Student: What is the target?

Tutor: A GFA family protein from Phenylobacterium sp., possibly just one domain of it.

Student: The target's sequence is MKKTYHGSCHCQAVAFEVDLDLQAGTSKCDCSFCTKNRYWKAFAQAKDVRVLQGQDQLTDYQWGPKHLHLWFCKHCGARPYGTGELEELGGAFYAINLACLDDLAPEEWVAAPVFVMDGRHGEYEREADVRGHL

The starting binder, a nanobody, is DVQLVESGGGLVQPGGSLRLSCAASGDTIKRYAMGWYRQAPGKQRELVATITTRGSTNYADSVKGRFTISRDNAKNTVYLQMNSLRPEDTAVYYCNAFRAFAFIPIENYWGQGTLVTVSS

The predicted pose of the binder on its target:
């Protein structure tokens, strides 16, 4: 069952709501981006996200094929979410940083399933062998 | 959406074998990485085995050589053959279907689980 979470960057300039079912799953990745940013995330379609303020306070980071917008707050540096677009998923989607959800209880968070991707080898369908540092 | 239903769990003696099945509906499994995970009481869910869309497999060290994951895309089913079962294999076993877009988990589906008990 989806539940509404409230999220923000650290300085509160960015605020949003998202409807998520964390039992549907979350992910970590050992690729360099996710490792450097500690990006434990969940997927949401755009219809389930409501940006309440501060989209204009976010800086857009992209690299490589530039398919993803990896936003961070220009004031505090926190990364509330990334965005992308896939026609087969109904268009726009969000990758929500769970660390930015203010009302996610620790017990709820640790109980959620996590897929730890082997992004170091570009194998996003495979679980990473070493994961304790993520 | 994909719905996953596990079957084949039960009570078995140490050294015995079981074959778990995961029947998928709602979409074909051919475009998903598939996996088996398990959770013992009071413990976190852990990886058992995965198989990619191209058939490459990966196993937890604790089950290597004893368990075999396979997929039959035509029957929309994933299997876990479990041999030489030990009491520490006792857990609820969950089937998983997973799809990524780069490091983003765009689709992730779980079954309700099937209980495996290994006990004398």
């Amino acid at each position: 069952m989806k539940k509404t979470y409230h999220g923000s960057c650290h300085c509160q300039a960015v605020a949003f709501e998202v409807d998520l079912d964390l039992q549907a799953g979350t992910s970590k990745c050992d690729c360099s981006f996710c490792t450097k940013n500690r990006y434990w995330k969940a997927f949401a379609q755009a219809k389930d996200v409501r940006v309440l303020q501060g989209q204009d306070q976010l800086t857009d980071y992209q690299w490589g094929p530039k398919h993803l917008h990896l936003w961070f707050c220009k004031h505090c540096g926190a990364r509330p979410y990334g965005t992308g677009e896939l026609e087969e998923l109904g268009g726009a989607f969000y990758a929500i940083n769970l660390a930015c959800l203010d009302d996610l209880a620790p017990e709820e968070w640790v109980a959620a399933p996590v897929f730890v991707m082997d992004g170091r080898h570009g194998e996003y369908e495979r679980e990473a062998d070493v994961r304790g540092h993520l | 959406d994909v719905q996953l239903v596990e079957s084949g769990g039960g009570l078995v003696q140490p050294g015995g074998s079981l074959r778990l099945s995961c029947a998928a509906s709602g979409d074909t499994i051919k475009r998903y990485a598939m996996g088996w995970y398990r959770q013992a009481p009071g413990k976190q869910r852990e990886l058992v085995a995965t198989i990619t869309t191209r058939g490459s497999t990966n196993y937890a060290d604790s089950v290597k050589g004893r368990f075999t994951i396979s997929r039959d895309n035509a029957k929309n089913t994933v299997y876990l053959q479990m041999n030489s079962l030990r009491p520490e294999d006792t857990a609820v076993y969950y089937c998983n279907a997973f799809r990524a877009f780069a490091f983003i988990p765009i689709e992730n589906y779980w079954g309700q689980g099937t209980l495996v008990t290994v006990s004398s």

Where is the site?

Tutor: It spans target strands bearing K41, F43, F93 and F115, and loops around H67, L89 and E123 to E127. Numbering runs sequentially along each chain, without an antibody scheme. Every structure and binding outcome here is computed, with no affinity measurement behind it.

Student: Will S56E with F98L let the binder engage the target more strongly?

Tutor: No, far less strongly, the prediction says. Originally, S56 in CDR2 hydrogen-bonds to the target's R126, and F98 in CDR3 rests against its F115 and M117. The mutant has no reliable placement, so neither swap can be singled out.

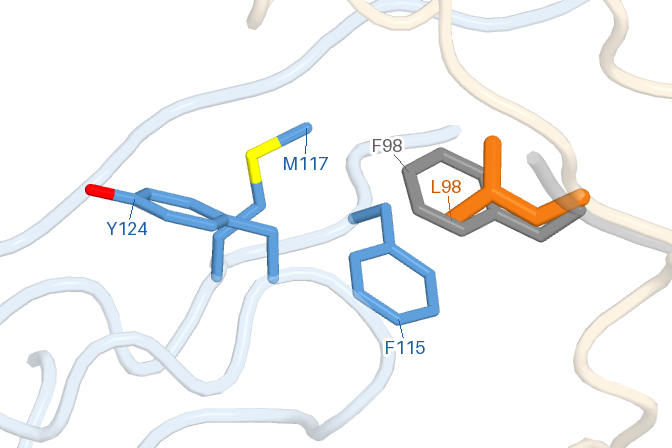
F98L, overlaid on the earlier pose near target F115, M117 and Y124, with the old side chain gray, the new one orange and target residues blue. In every panel, a dashed line is a polar contact in that particular model; the text counts only contacts that most of the models share.

Student: Do T57I, R99K and A100P together weaken binding?

Tutor: Yes, sharply, in the model. Binder position 57 keeps its backbone hydrogen bond to target R126, but in CDR3, K99 loses arginine's salt bridge to target E88. P100 touches the target's E125 as well as Y124, and the pose shifts, costing the binder's F101 and F103 some contacts. Proline may bend the loop unfavorably, though it is only one suspect.

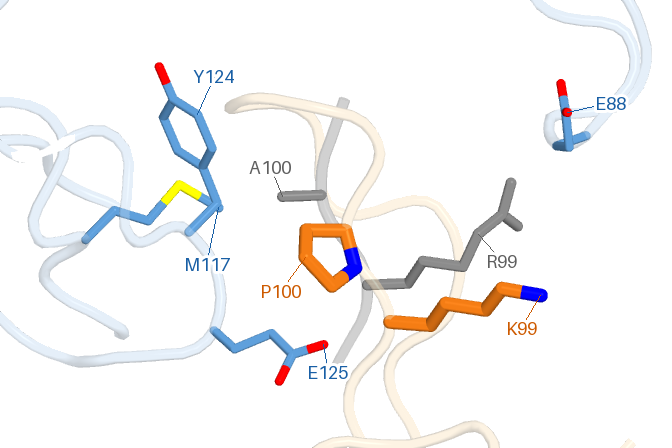
A100P and R99K with target E88, M117, Y124 and E125.

Student: True or false: compared with the running best, A102L with I106L changes binding very little.

Tutor: False; predicted binding deteriorates. In CDR3, L102 leans on target L68, which alanine only grazed, and L106 adds target L86 to its neighbors F43 and L89. However, the binder's T52 and T53 stop packing against target E125, so gains in one loop may come at another's expense.

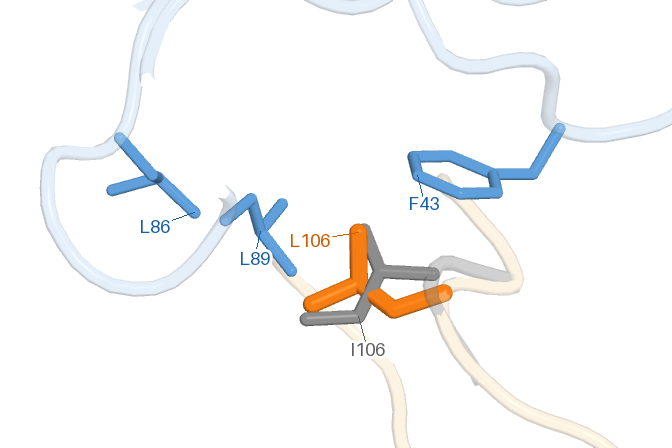
I106L with target F43, L86 and L89.

Student: Suppose I introduce T52Q and N58Y. What happens to binding?

Tutor: It is predicted to decrease. In CDR2, position 52 moves from the target's E125 to its R126, while Y58 only brushes R126, where asparagine sat snugly. The binder's T53 also loses its hydrogen bonds to E125, and new CDR3 contacts with that glutamate apparently don't compensate.

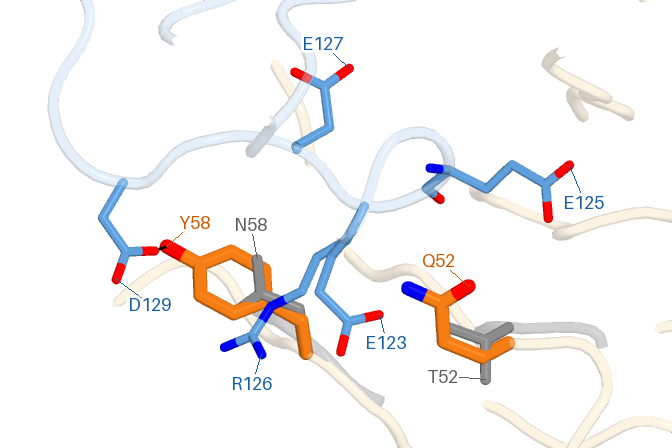
N58Y and T52Q with target E123, E125, R126, E127 and D129.

Student: Would F101I make a stronger or a weaker candidate?

Tutor: Weaker, by prediction. The binder's F101 lies against target H67, L68, L86 and F93; isoleucine retains only L86. A broad, flat ring seems to span this patch better than a short branched chain.

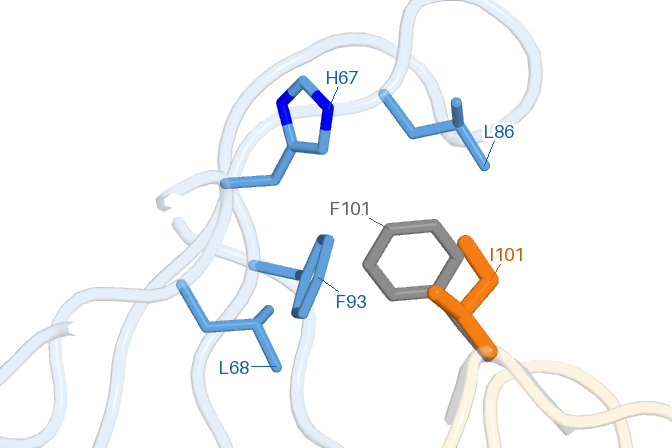
F101I with target H67, L68, L86 and F93.

Student: Will N58Y with F101Y bind more strongly?

Tutor: Yes, according to the model. Y101 preserves the ring's contacts and adds a hydrogen bond to target H67. Y58 leaves the target's R126 to lie against E127 and R131, hydrogen-bonding to the latter. Either swap may help, and both enter the running best. Notice that N58Y fared differently beside T52Q: company matters.

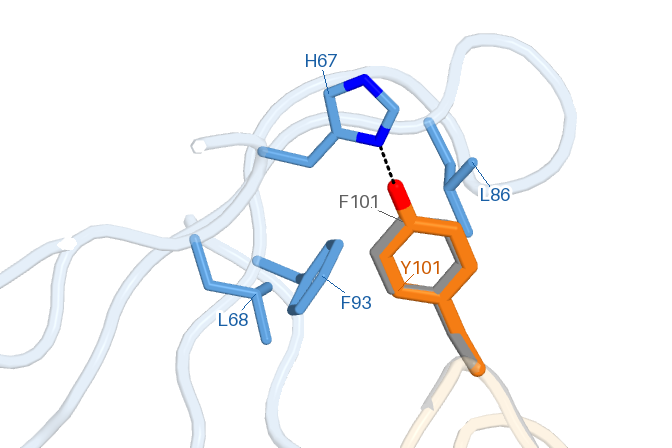
F101Y with target H67, L68, L86 and F93.

Student: Does A33Y with A100I weaken binding?

Tutor: Yes, the predicted loss is large. A33 in CDR1 sits against target E125, and A100 against target Y124. With both enlarged, no dependable pose emerges. Crowding is plausible, but could arise at either position.

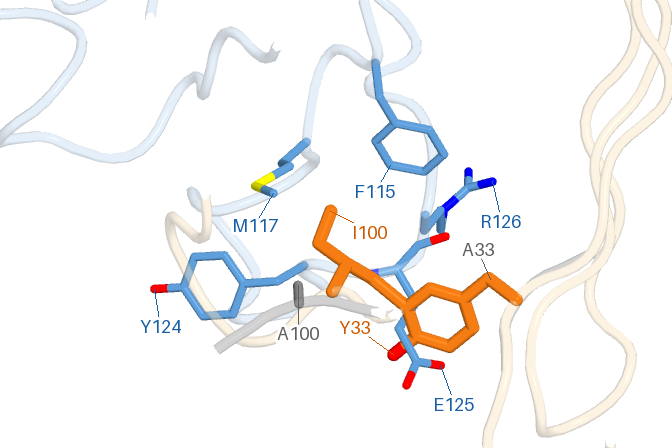
A100I and A33Y, overlaid on the earlier pose near target F115, M117, Y124, E125 and R126.

Student: True or false: Y101E makes little difference to binding.

Tutor: False; modelled binding deteriorates. Glutamate hardly reaches target H67, giving up tyrosine's hydrogen bond and its packing with target L68, L86 and F93. Taken with F101I, this suggests that the largely greasy patch prefers an aromatic ring.

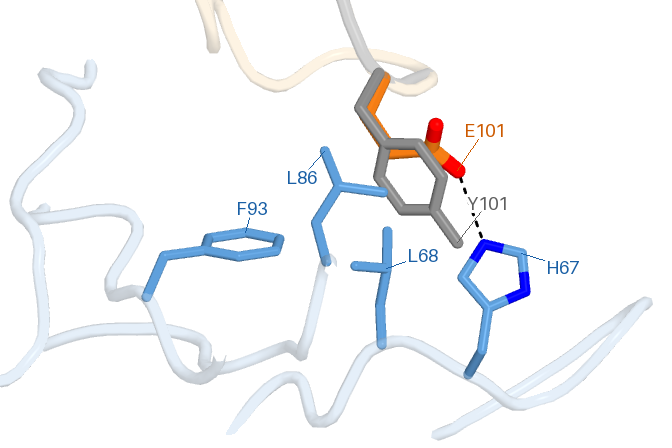
Y101E with target H67, L68, L86 and F93.

Student: What happens with R99H, F103Q and N108F?

Tutor: Computed binding decreases. H99 loses the salt bridge to target E88. The binder's F103 fills a pocket including target F33, Y39, W63 and L70; glutamine loses those walls and the backbone hydrogen bond to target K41. F108, late in CDR3, extends from target A24 to G25 and F115. The underfilled pocket is a likely cause, though not an isolated one.

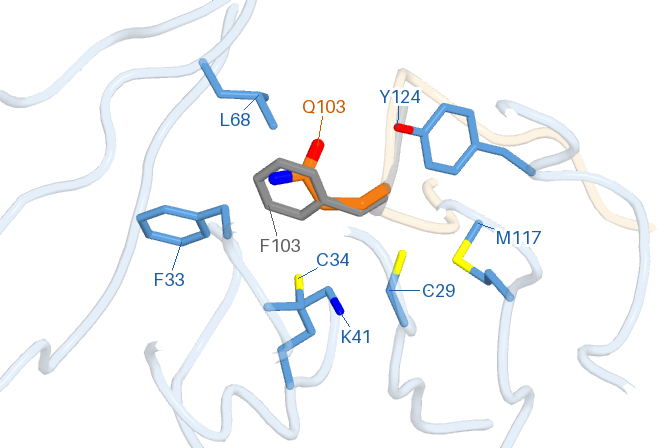
F103Q with target C29, F33, C34, K41, L68, M117 and Y124.

Student: Would R54G with A102P be a stronger or a weaker candidate?

Tutor: Much weaker, the model suggests. G54 in CDR2 forfeits arginine's salt bridge to target E123. P102 presses on target Y124, which alanine just skimmed, and the binder shifts, breaking its Y58 hydrogen bond to target R131. Lost charge or altered backbone shape could be responsible.

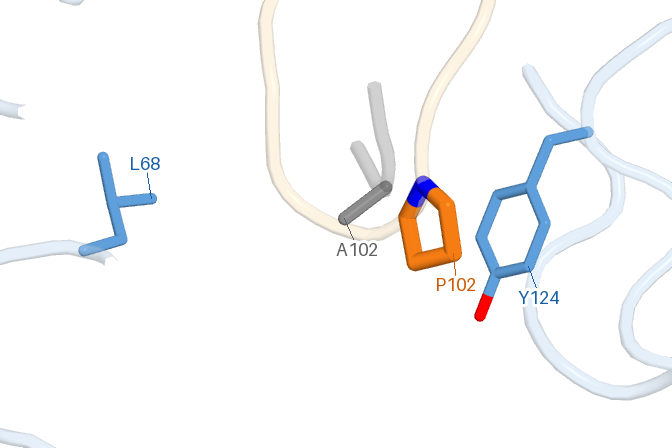
A102P with target L68 and Y124.

Student: Will T53H with I106Q strengthen the interaction?

Tutor: No, it is predicted to be far weaker, with no trustworthy pose. T53 had hydrogen-bonded to target E125, and I106 had nestled against target F43 and L89. Histidine may be too bulky for the first spot, or glutamine too polar for the second.

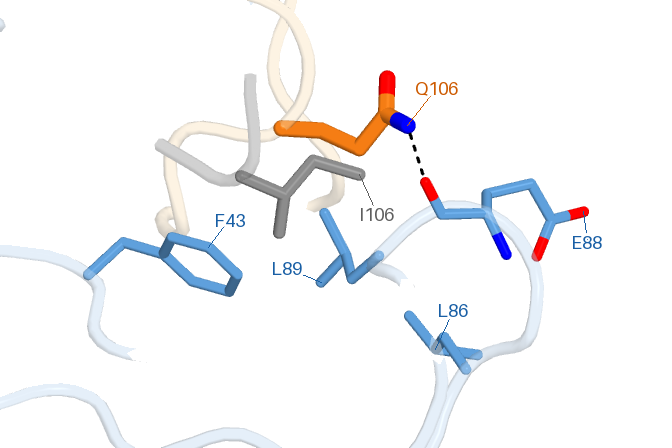
I106Q near target F43, L86, E88 and L89.

Student: Does T53S with A102E weaken binding?

Tutor: No, it strengthens predicted binding, and both swaps join the running best. Serine keeps threonine's hydroxyl and its bond to target E125. Where alanine made only glancing contact, E102 lies along target L68 and hydrogen-bonds to target H67. That bond may help, though the binder's R31 also gains a salt bridge to target E88.

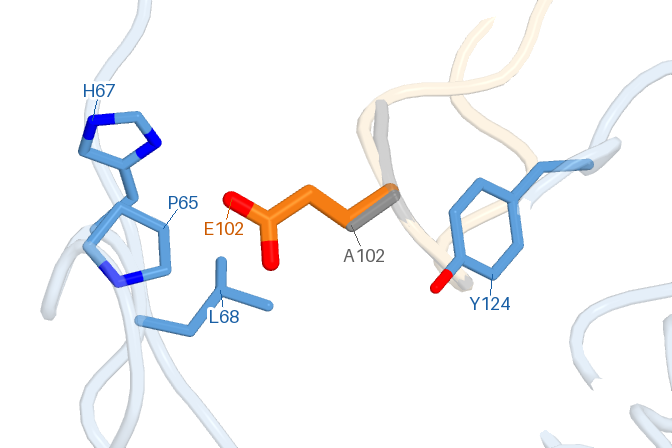
A102E with target P65, H67, L68 and Y124.

Student: True or false: I104V with I106L barely changes binding.

Tutor: False; it deteriorates greatly in the prediction. Yet V104 touches the same target residues as isoleucine, L68, F93 and A95, while L106 keeps F43 and L89 and adds F93. The contacts don't explain this loss.

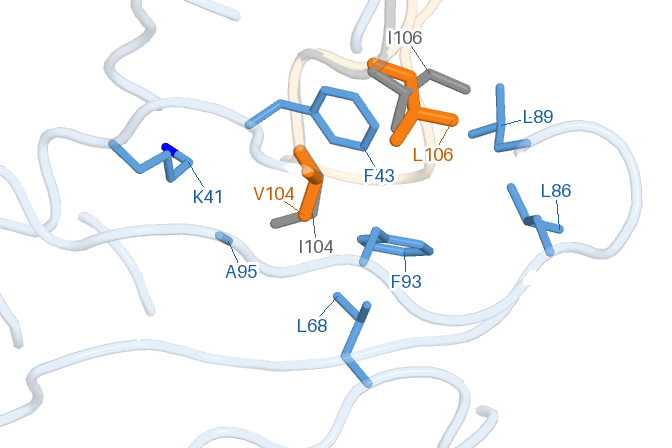
I104V and I106L with target K41, F43, L68, L86, L89, F93 and A95.

Student: Say I introduce F103W and E107F. What then?

Tutor: Expected binding falls steeply. W103 keeps phenylalanine's pocket neighbors and backbone bond, and F107 settles against target L89, which glutamate scarcely met. The binder's A100 and E102 lose packing with target Y124 and L68, respectively. Perhaps the larger ring strains the loop, but the contacts leave the size of the drop unexplained.

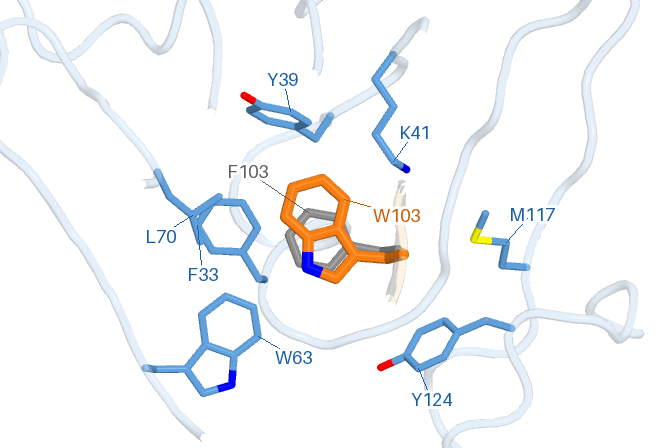
F103W with target F33, Y39, K41, W63, L70, M117 and Y124.

Student: Would F98R, P105L and N108D make a stronger or a weaker candidate?

Tutor: Stronger, by prediction, so all three are carried forward. R98 gives up target M117 but stays against F115 and forms a salt bridge with E127. L105 trades proline's packing on target S27, K41 and M117 for G25, T26 and F115. It also makes a backbone hydrogen bond to S27, perhaps through the amide hydrogen that proline lacks. D108 loses asparagine's hydrogen bond to target A24. The credit can't be divided.

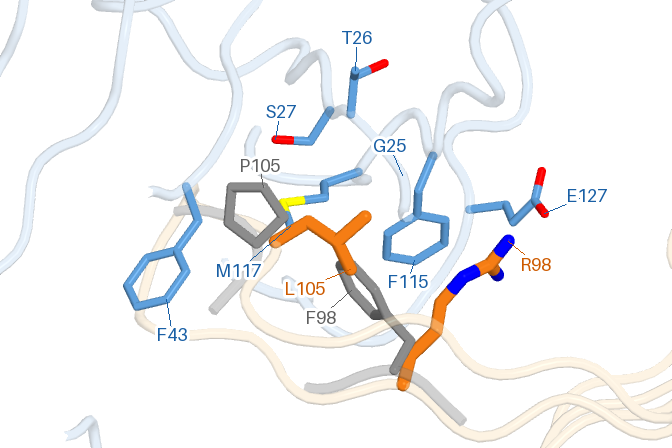
P105L and F98R with target G25, T26, S27, F43, F115, M117 and E127.

Student: Will S53G with L105V make the binder hold more tightly?

Tutor: No, far less tightly in the model. G53 loses serine's hydrogen bonds to target E125. V105 touches target F115 and M117 but abandons G25, T26 and the bond to S27, and the binder's R98 loses its salt bridge. Shortening these side chains seems to loosen two separate anchors.

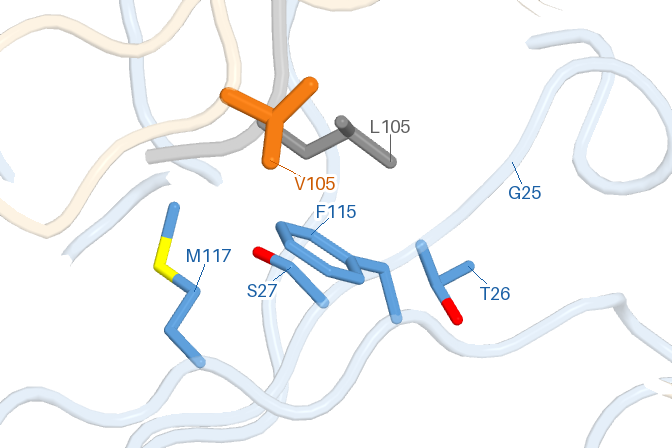
L105V with target G25, T26, S27, F115 and M117.

Student: Does S56K weaken binding?

Tutor: No, it is predicted to strengthen it, and the running best takes it on. By this stage the binder's S56 has no lasting contact, whereas lysine reaches target E123 in a salt bridge. This lone swap suggests that a long, positive side chain suits the acidic loop.

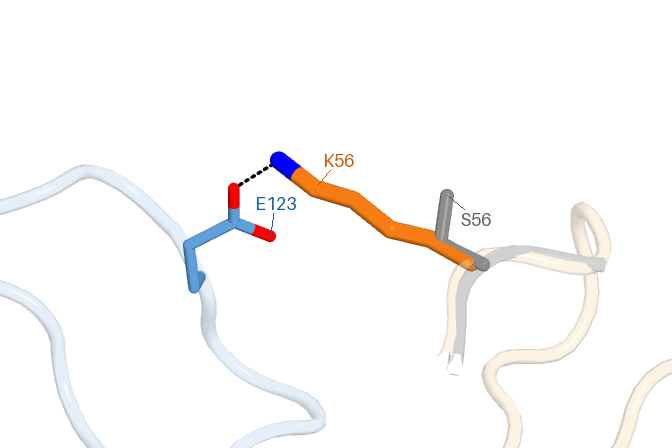
S56K with target E123.

Student: True or false: D108T changes binding very little.

Tutor: False; computed binding deteriorates, so D108 stays. Threonine packs against target A24, which aspartate only brushed. But the binder's R98 loses its salt bridge to target E127, and its Y101 the hydrogen bond to target H67. Despite gains elsewhere, position 108 may matter through how it sets the loop.

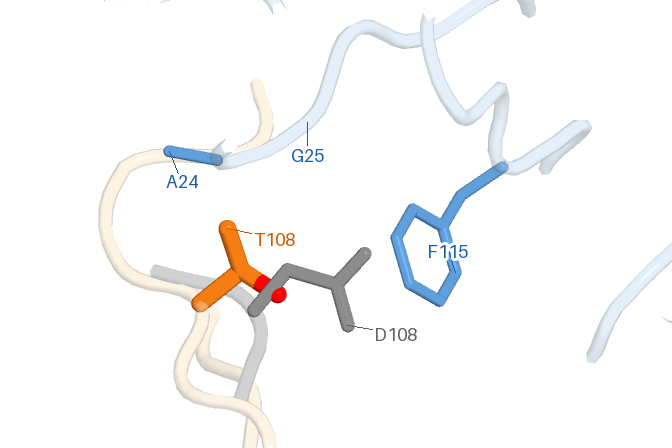
D108T with target A24, G25 and F115.

Student: Which design is best overall?

Tutor: The one carrying T53S, S56K, N58Y, F98R, F101Y, A102E, P105L and N108D. It has a confidently modelled interface and is predicted to bind far better than the start.

Its sequence is DVQLVESGGGLVQPGGSLRLSCAASGDTIKRYAMGWYRQAPGKQRELVATITSRGKTYYADSVKGRFTISRDNAKNTVYLQMNSLRPEDTAVYYCNARRAYEFILIEDYWGQGTLVTVSS

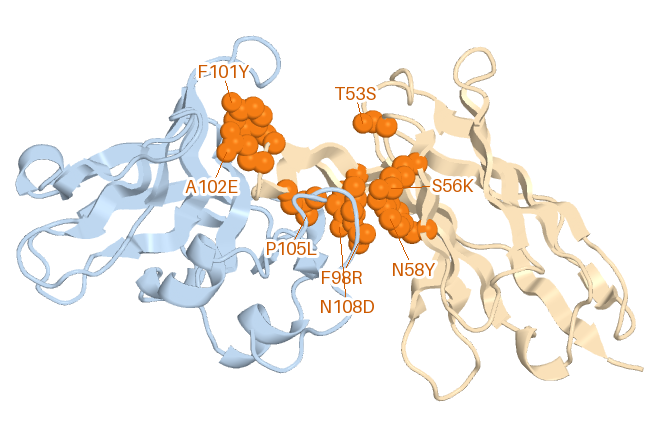
The whole final complex, target pale blue and binder pale orange, with side chains that differ from the start as orange spheres.

Student: What does this target want from a binder?

Tutor: The predictions favor a largely hydrophobic CDR3. That means phenylalanine at 103 for the target's pocket around W63, isoleucines at 104 and 106 by its F43, and leucine at 105 along G25 to S27. Position 101 needs an aromatic ring, with Y101 and E102 both hydrogen-bonding to target H67.

For the target's acidic loop, they favor lysine at 56 for E123, a small hydroxyl side chain at 53 for E125, and arginine at 98 for E127, with Y58 against R126.

They argue against isoleucine or glutamate at 101, and threonine at 108. With less certainty, since these swaps came in groups, they also discourage proline at 100 or 102, bulk at 33 and 100, replacing F103, I104 or I106, and losing the hydrogen bonds to target E125.